Interviewer: What is the target, and where does the binder sit?

Designer: It is glucosamine-6-phosphate deaminase from an unclassified Candidatus Izimaplasma. The binder, a nanobody, sits where the target's N-terminal strand lies beside helices near its C-terminus. Every structure and binding effect here, however plausible, is computed rather than measured.

Interviewer: The target sequence is: MKLIITKDYEEMSKKAYTEFSSIINKIEEPKIGFATGSTPIGFYKEIVNSYQKNGVSYENLKAYNLDEYIGLNQDNQHRYNYFLNHHIFNKINVKKENIDIILDNNNPILMECDRYSDILSKNPLDVQILGLGANGHVGFNEPGTKFNSKTRVVELNEVTIKDNSRLFSNIDEVPKHAITVGITDILNAKNIILLASGINKSEAVKKMIAGEISELCPASYLQNHNNVTVIIDQEAASKL

The starting nanobody is: EVQLVESGGGLVQAGGSLRLSCVASGIITRFVNAAWYRQPPGNERDWVATITLDGTDYADSVKGRFTVSRDNAKNTLYLQMNSLEPEDTATYYCWDKLQDIWGQGTLVTVSS

Structure prediction before any mutation:
């Protein structure tokens, strides 16, 4: 596990781009798993700047993601496909046919789980981008997730629903279920870049890096991976 | 690239003290799980001390005489060695277990 501690969120985002770029520059057709949430936005802006200002091409990049809410209309702005299109895919030259966002189709849910798990198992990602939940979750793999979990439907816990409620006008509009890439599929990636920012992540960071491997902290399973780069700001590192 | 550089070794008389330093250079890091090892002349590398976030642990031969500590602001791991004995003569190495990186070592010679 490689640990990079930066002064602030902006430097975390720039270091994330540097580490990401150093990996994918050696790969003709890089397969990338993208995360959502507020943490990676600065990193995605660095990718967009590299394309728009420095002439870096993402024409051959193959894009995947971690998760999606169940029960939102295709055009809902709270969907993760909307988030990824808005922050990155519409702003770079990635080809539409190279983007495979989970549940961005009309497949039955269980068929979509099997399809996505099969793709990721047969085609290991070159880089998986991860955020870190304050409770130690990655994707929607909440506390209690088994090590051998695959891509599946999950019920969101009350903490996650409450944390997400700021994005919706009413807490009753917050989805209760999601589809998430499992721990097995995350650990199958060749390289993992995990980002965390802010003091509210400091306990989860401590448990992930220095704690026992436990289902109570799904991020602690990353201790079993040989190519994890953790990039965190000073606040997130405050309990290390 | 992260590199570990030990310093503070040298010649000291029995009963004396030294403080070894291990400085991490390159990307900012922390010694979250780190250790000191030593290699006596003609022997294998022996464990000396470990530091984690939960505390410290020591080999029986150095308990009460040696203290491991860290300074996050300086990216430095320390080994304070007191009441040195000729049997403490060795090359001392720091190890960052989290990143699996070894330093190049610093020689400590304890004379009678």

Numbering is sequential along each chain, with no antibody scheme. In the binder, Ile28 of CDR1 touches target Ile5 and shares a backbone hydrogen bond with it. In CDR3, Leu98 packs against target Met1, Leu3 and Ile209, and Gln99 against target Lys2. Is binding lost with Ile28Pro, Leu98Ile and Gln99Asn?

Designer: Yes, predicted binding declines sharply, and no reliable pose emerges. Proline lacks a backbone NH and may disrupt the pairing with the target's strand, though any of the three could be responsible.

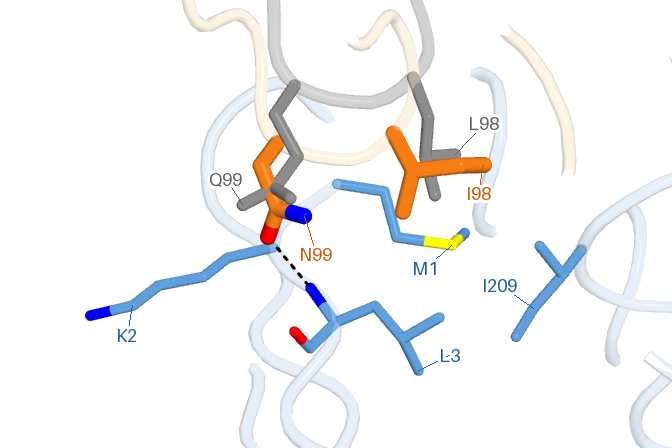
Leu98Ile and Gln99Asn near target Met1, Lys2, Leu3 and Ile209, with old side chains gray, new ones orange and target residues blue. Throughout, dashed lines are the polar contacts of just the one model drawn; the discussion ignores those that don't recur across predictions.

Interviewer: Binder Arg30, in CDR1, rests on target Ile5 and hydrogen-bonds to target Gln234 and the Ala237 backbone. Can you tell me whether Arg30His damages the interface?

Designer: Yes, binding likely suffers badly, leaving the nanobody's placement uncertain. Histidine is probably too short to span the same partners.

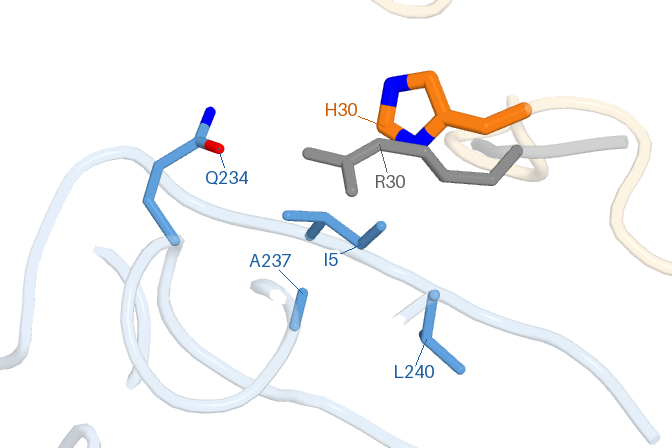
Arg30His, overlaid on the baseline pose, near target Ile5, Gln234 and Ala237.

Interviewer: Binder Thr29 only grazes target Leu3. Does Thr29Ser strengthen binding when joined by Ile28Trp and Leu98Lys, at the two positions paired with the target's backbone?

Designer: No, predicted binding gets much weaker, with no convincing pose. Lysine would put a charge among nonpolar side chains and tryptophan may crowd the strand, but their effects aren't separated.

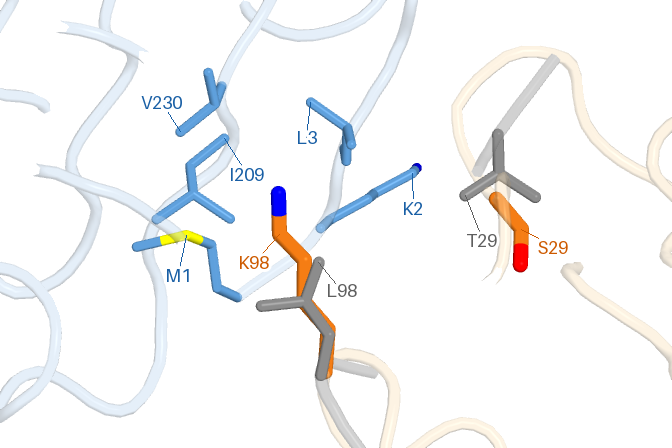
Leu98Lys and Thr29Ser, overlaid on the baseline pose, near target Met1, Leu3 and Ile209.

Interviewer: Is binding lost with Thr29Gln alone, replacing that light touch on target Leu3?

Designer: No, a large gain is predicted, and this variant becomes the baseline. Gln29 itself has no lasting target contact. However, binder Ile28 gains packing against target Thr6 and Gln234, and binder Gln99 against target Leu3, while binder Ile27 leaves target Ile4. The benefit may come indirectly, from CDR1 settling differently.

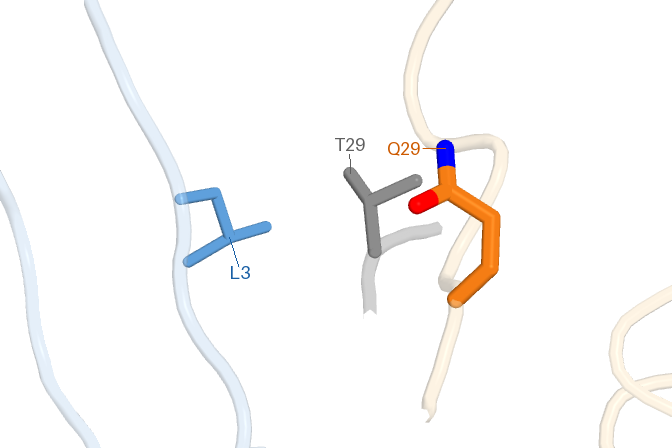
Thr29Gln beside target Leu3.

Interviewer: Binder Asn33 in CDR1, Asp57 in CDR2 and Asp100 in CDR3 all lack stable target contacts. Would Asn33Gln, Asp57Ser and Asp100Asn together damage the interface?

Designer: Yes, binding likely suffers. Gln33 just brushes target Ile209 and Ala210, while Ser57 and Asn100 stay unengaged. Two negative charges are removed, but the contacts don't explain the decline.

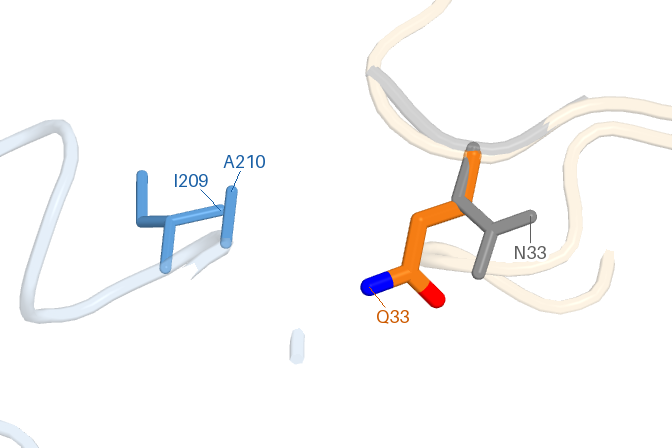
Asn33Gln near target Ile209 and Ala210.

Interviewer: Binder Leu98 still nestles against target Met1, Leu3 and Ile209. Does Leu98Ser strengthen binding?

Designer: No, modelled binding gets far weaker, and no dependable pose remains. This isolates position 98, and suggests that a small polar side chain cannot cover the hydrophobic patch as leucine does.

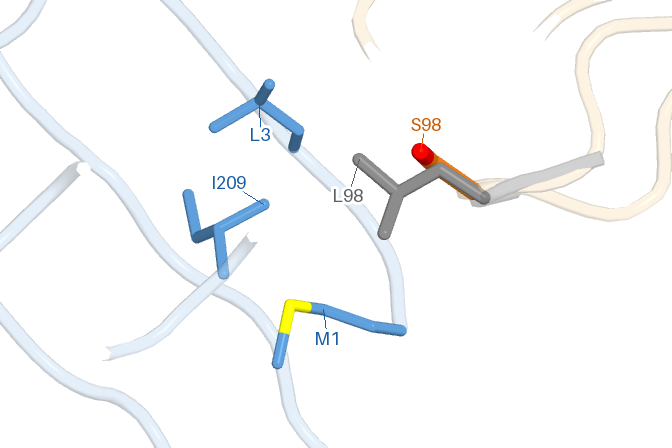
Leu98Ser, overlaid on the baseline pose, near target Met1, Leu3 and Ile209.

Interviewer: In the baseline, binder Val32 of CDR1 leans on target Leu240, the C-terminal residue. Is binding lost with Val32Ile?

Designer: Yes, predicted binding declines. Isoleucine still meets Leu240, but its extra carbon finds no new partner. The space may simply fit valine better.

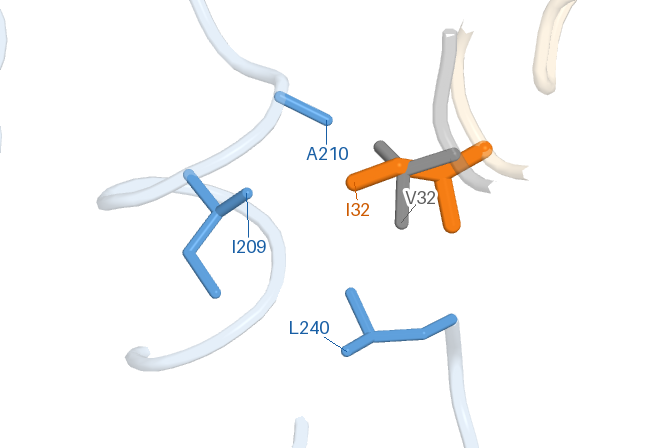
Val32Ile near target Ile209, Ala210 and Leu240.

Interviewer: Binder Leu53, in CDR2, lies against target Lys206, Ala210 and Leu240. Binder Arg30 now rests on target Ile5 and Leu240, and Leu98 covers its usual patch. Can you say whether Arg30Thr, Leu53Ser and Leu98Phe damage the interface?

Designer: Yes, binding likely suffers severely, with no trustworthy pose. Shortening two side chains probably sacrifices packing, and phenylalanine's flat ring may fit poorly despite being hydrophobic.

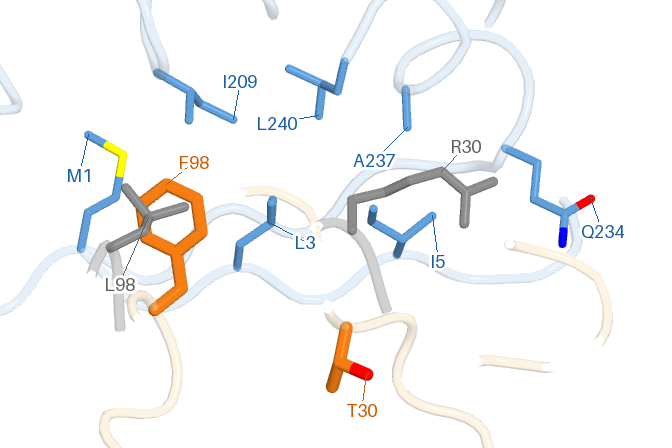
Leu98Phe and Arg30Thr near target Met1, Leu3, Ile5, Ile209 and Leu240.

Interviewer: Binder Gln29, Asn33 and Asp57 have no persistent partners on the target. Do Gln29Tyr, Asn33Gln and Asp57Ser strengthen binding?

Designer: Yes, they strengthen predicted binding, and all three enter the baseline. Tyr29 and Ser57 hold no target contact, Gln33 skims target Ile209 and Ala210, and binder Ile28 adds packing against target Lys7. Asn33Gln and Asp57Ser also appear in the weaker variant with Asp100Asn, so tyrosine may help, Asp100Asn may hurt, or both.

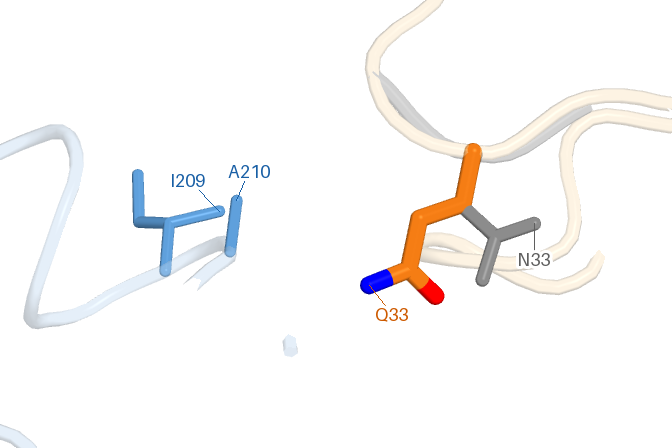
Asn33Gln beside target Ile209 and Ala210.

Interviewer: Is binding lost with Arg30Gly, which removes the binder side chain lying across target Ile5 and Leu240?

Designer: Yes, computed binding falls steeply, and the pose is unresolved. Arginine's long hydrocarbon stem probably supplies packing that glycine cannot, and glycine may also loosen the loop.

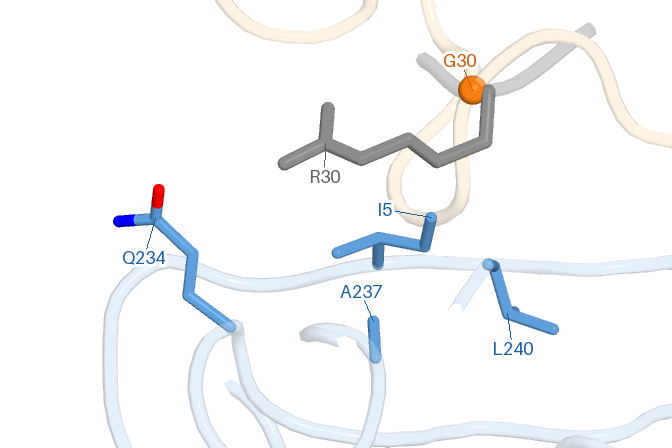
Arg30Gly, overlaid on the baseline pose, near target Ile5, Gln234 and Leu240.

Interviewer: Binder Ile28 now touches target Ile5, Thr6, Lys7 and Gln234, while Tyr29 has no regular partner and Leu98 keeps its patch. Would Ile28Leu, Tyr29Thr and Leu98Ile damage the interface?

Designer: Yes, binding likely suffers greatly, and no clear pose emerges. Leucine and isoleucine differ only in branching, so shape may matter. But position 29 also returns to the less favorable threonine, which could account for much of the loss.

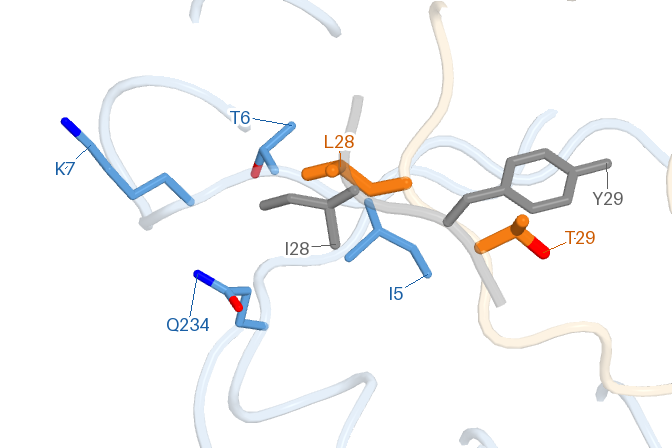
Ile28Leu and Tyr29Thr, overlaid on the baseline pose, near target Ile5, Thr6, Lys7 and Gln234.

Interviewer: Does Tyr29Ser alone strengthen binding, at that same binder position without a stable target contact?

Designer: No, predicted binding gets much weaker, and the nanobody can't be placed reliably. Direct contacts don't explain this. Since glutamine outperforms threonine and tyrosine outperforms serine, a larger side chain may support a useful CDR1 shape.

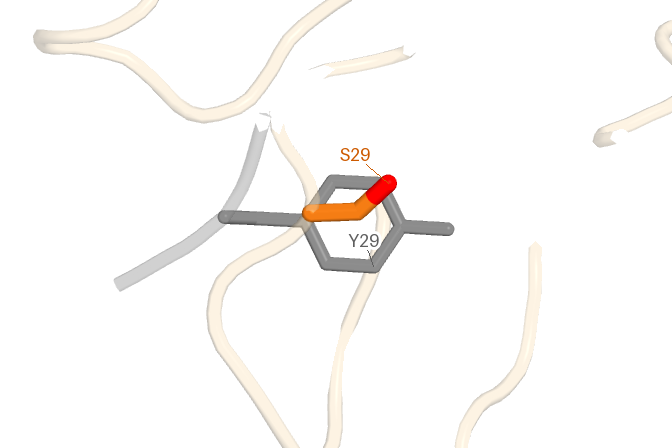
Tyr29Ser, with no target residue close enough to be drawn.

Interviewer: Binder Gln99 now packs against target Leu3 and hydrogen-bonds to its backbone, while Arg30 and Leu98 keep their nonpolar partners. Is binding lost with Arg30His, Leu98Pro and Gln99Met?

Designer: Yes, a steep decline is expected, without a credible pose. Arg30His is already harmful alone in the starting design. Proline may also distort CDR3, and methionine lacks glutamine's hydrogen-bonding amide.

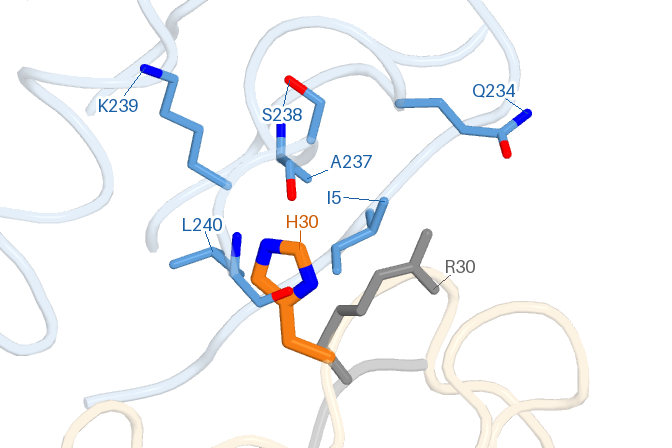
Arg30His, overlaid on the baseline pose, near target Ile5, Gln234, Ala237 and Leu240.

Interviewer: Binder Tyr29 is unengaged, Gln33 grazes target Ile209 and Ala210, and Leu53 meets target Lys206, Ala210 and Leu240. Can you tell me whether Tyr29Leu, Gln33Leu and Leu53Asp damage the interface?

Designer: Yes, binding likely suffers heavily, and the pose becomes uncertain. Aspartate might seem a partner for target Lys206, but burying its charge beside alanine and leucine is probably costly. The other two substitutions may contribute.

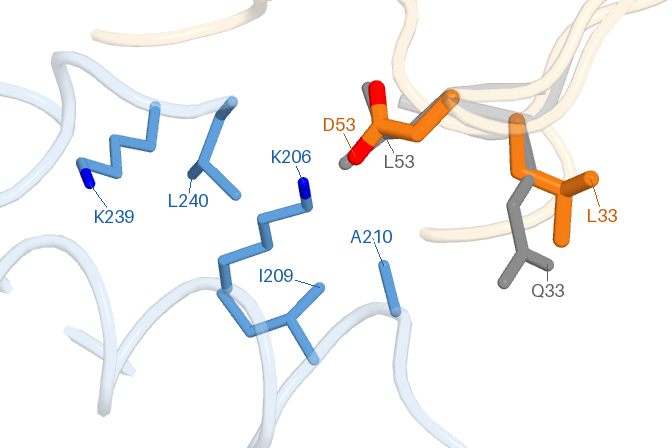
Leu53Asp and Gln33Leu, overlaid on the baseline pose, near target Lys206, Ile209, Ala210 and Leu240.

Interviewer: Binder Val32 and Leu53 both touch target Leu240, and binder Gln99 holds target Leu3. Do Val32Phe, Leu53Lys and Gln99Asp strengthen binding?

Designer: No, modelled binding gets far weaker, with no settled pose. Phenylalanine may overfill a spot where even isoleucine is unfavorable, lysine may repel target Lys206, and aspartate may lose the hydrogen bond. Their shares are unknown.

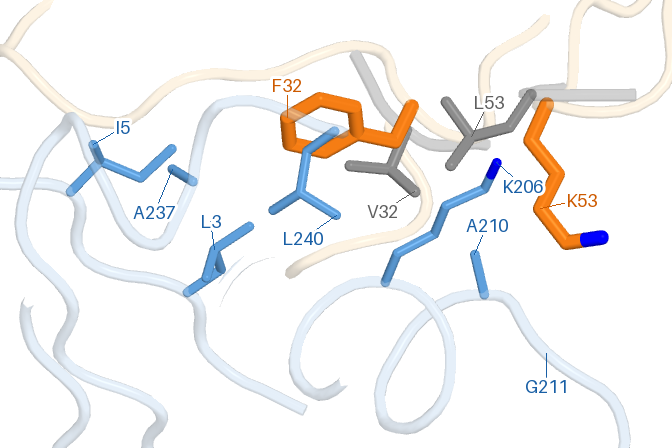
Val32Phe and Leu53Lys, overlaid on the baseline pose, near target Lys206, Ala210 and Leu240.

Interviewer: Binder Asp54 has no consistent contact, although neighboring Leu53 lies on the target helix bearing Lys206. Is binding lost with Leu53Ile and Asp54Tyr, plus Gln99Ser opposite target Leu3?

Designer: Yes, predicted binding declines sharply. Ile53 keeps leucine's partners and Tyr54 adds packing against target Lys206 and Ala210, but Ser99 loses the hydrogen bond and only brushes target Met1, Lys2 and Leu3. That loss may outweigh the added packing, or the altered CDR2 may fit less comfortably.

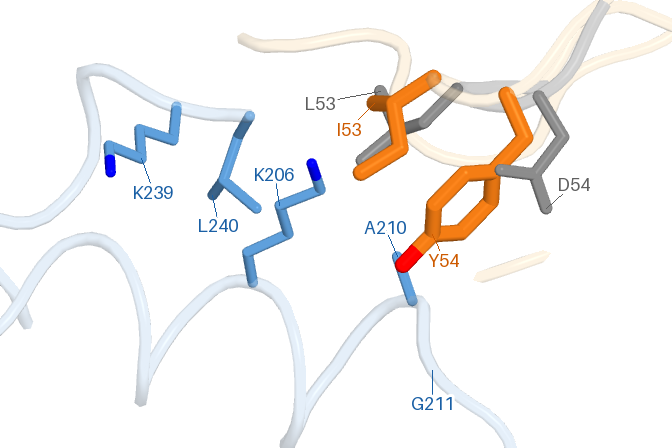
Leu53Ile and Asp54Tyr near target Lys206, Ala210 and Leu240.

Interviewer: Which design comes out best overall?

Designer: The one carrying Thr29Tyr, Asn33Gln and Asp57Ser relative to the start. Its predicted binding is far better, and its interface is modelled with confidence. Its sequence is: EVQLVESGGGLVQAGGSLRLSCVASGIIYRFVQAAWYRQPPGNERDWVATITLDGTSYADSVKGRFTVSRDNAKNTLYLQMNSLEPEDTATYYCWDKLQDIWGQGTLVTVSS

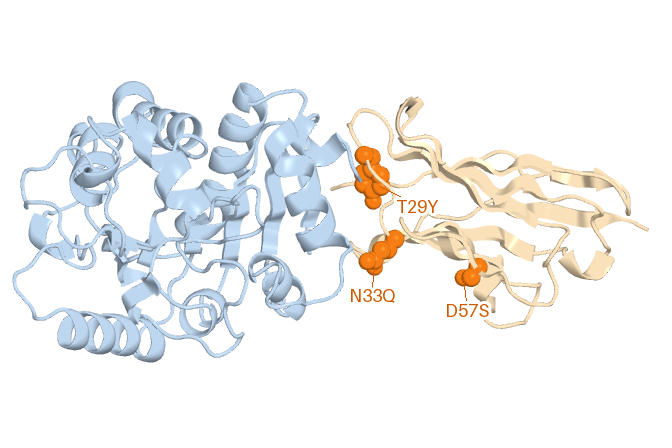
The whole final complex, with the target pale blue, the binder pale orange and side chains that differ from the start as orange spheres.

Interviewer: What does this target want from a binder?

Designer: The predictions favor closely fitted, mostly nonpolar packing. Single substitutions support binder Leu98 on target Met1, Leu3 and Ile209, the long Arg30 across target Ile5 and Leu240, and the compact Val32 against target Leu240.

They also favor keeping binder Ile28 along the target's N-terminal strand, a nonpolar Leu53 by target Lys206 and Ala210, and Gln99 bonded to the target's Leu3 backbone, although these three change only in combinations. At binder position 29 they prefer glutamine or tyrosine, apparently because these help neighboring Ile28 pack.

They argue against serine or threonine at 29, shorter side chains at 30, extra bulk at 32 and a small polar residue at 98, and less certainly against charges at 53 or 98 and prolines facing the target's strand.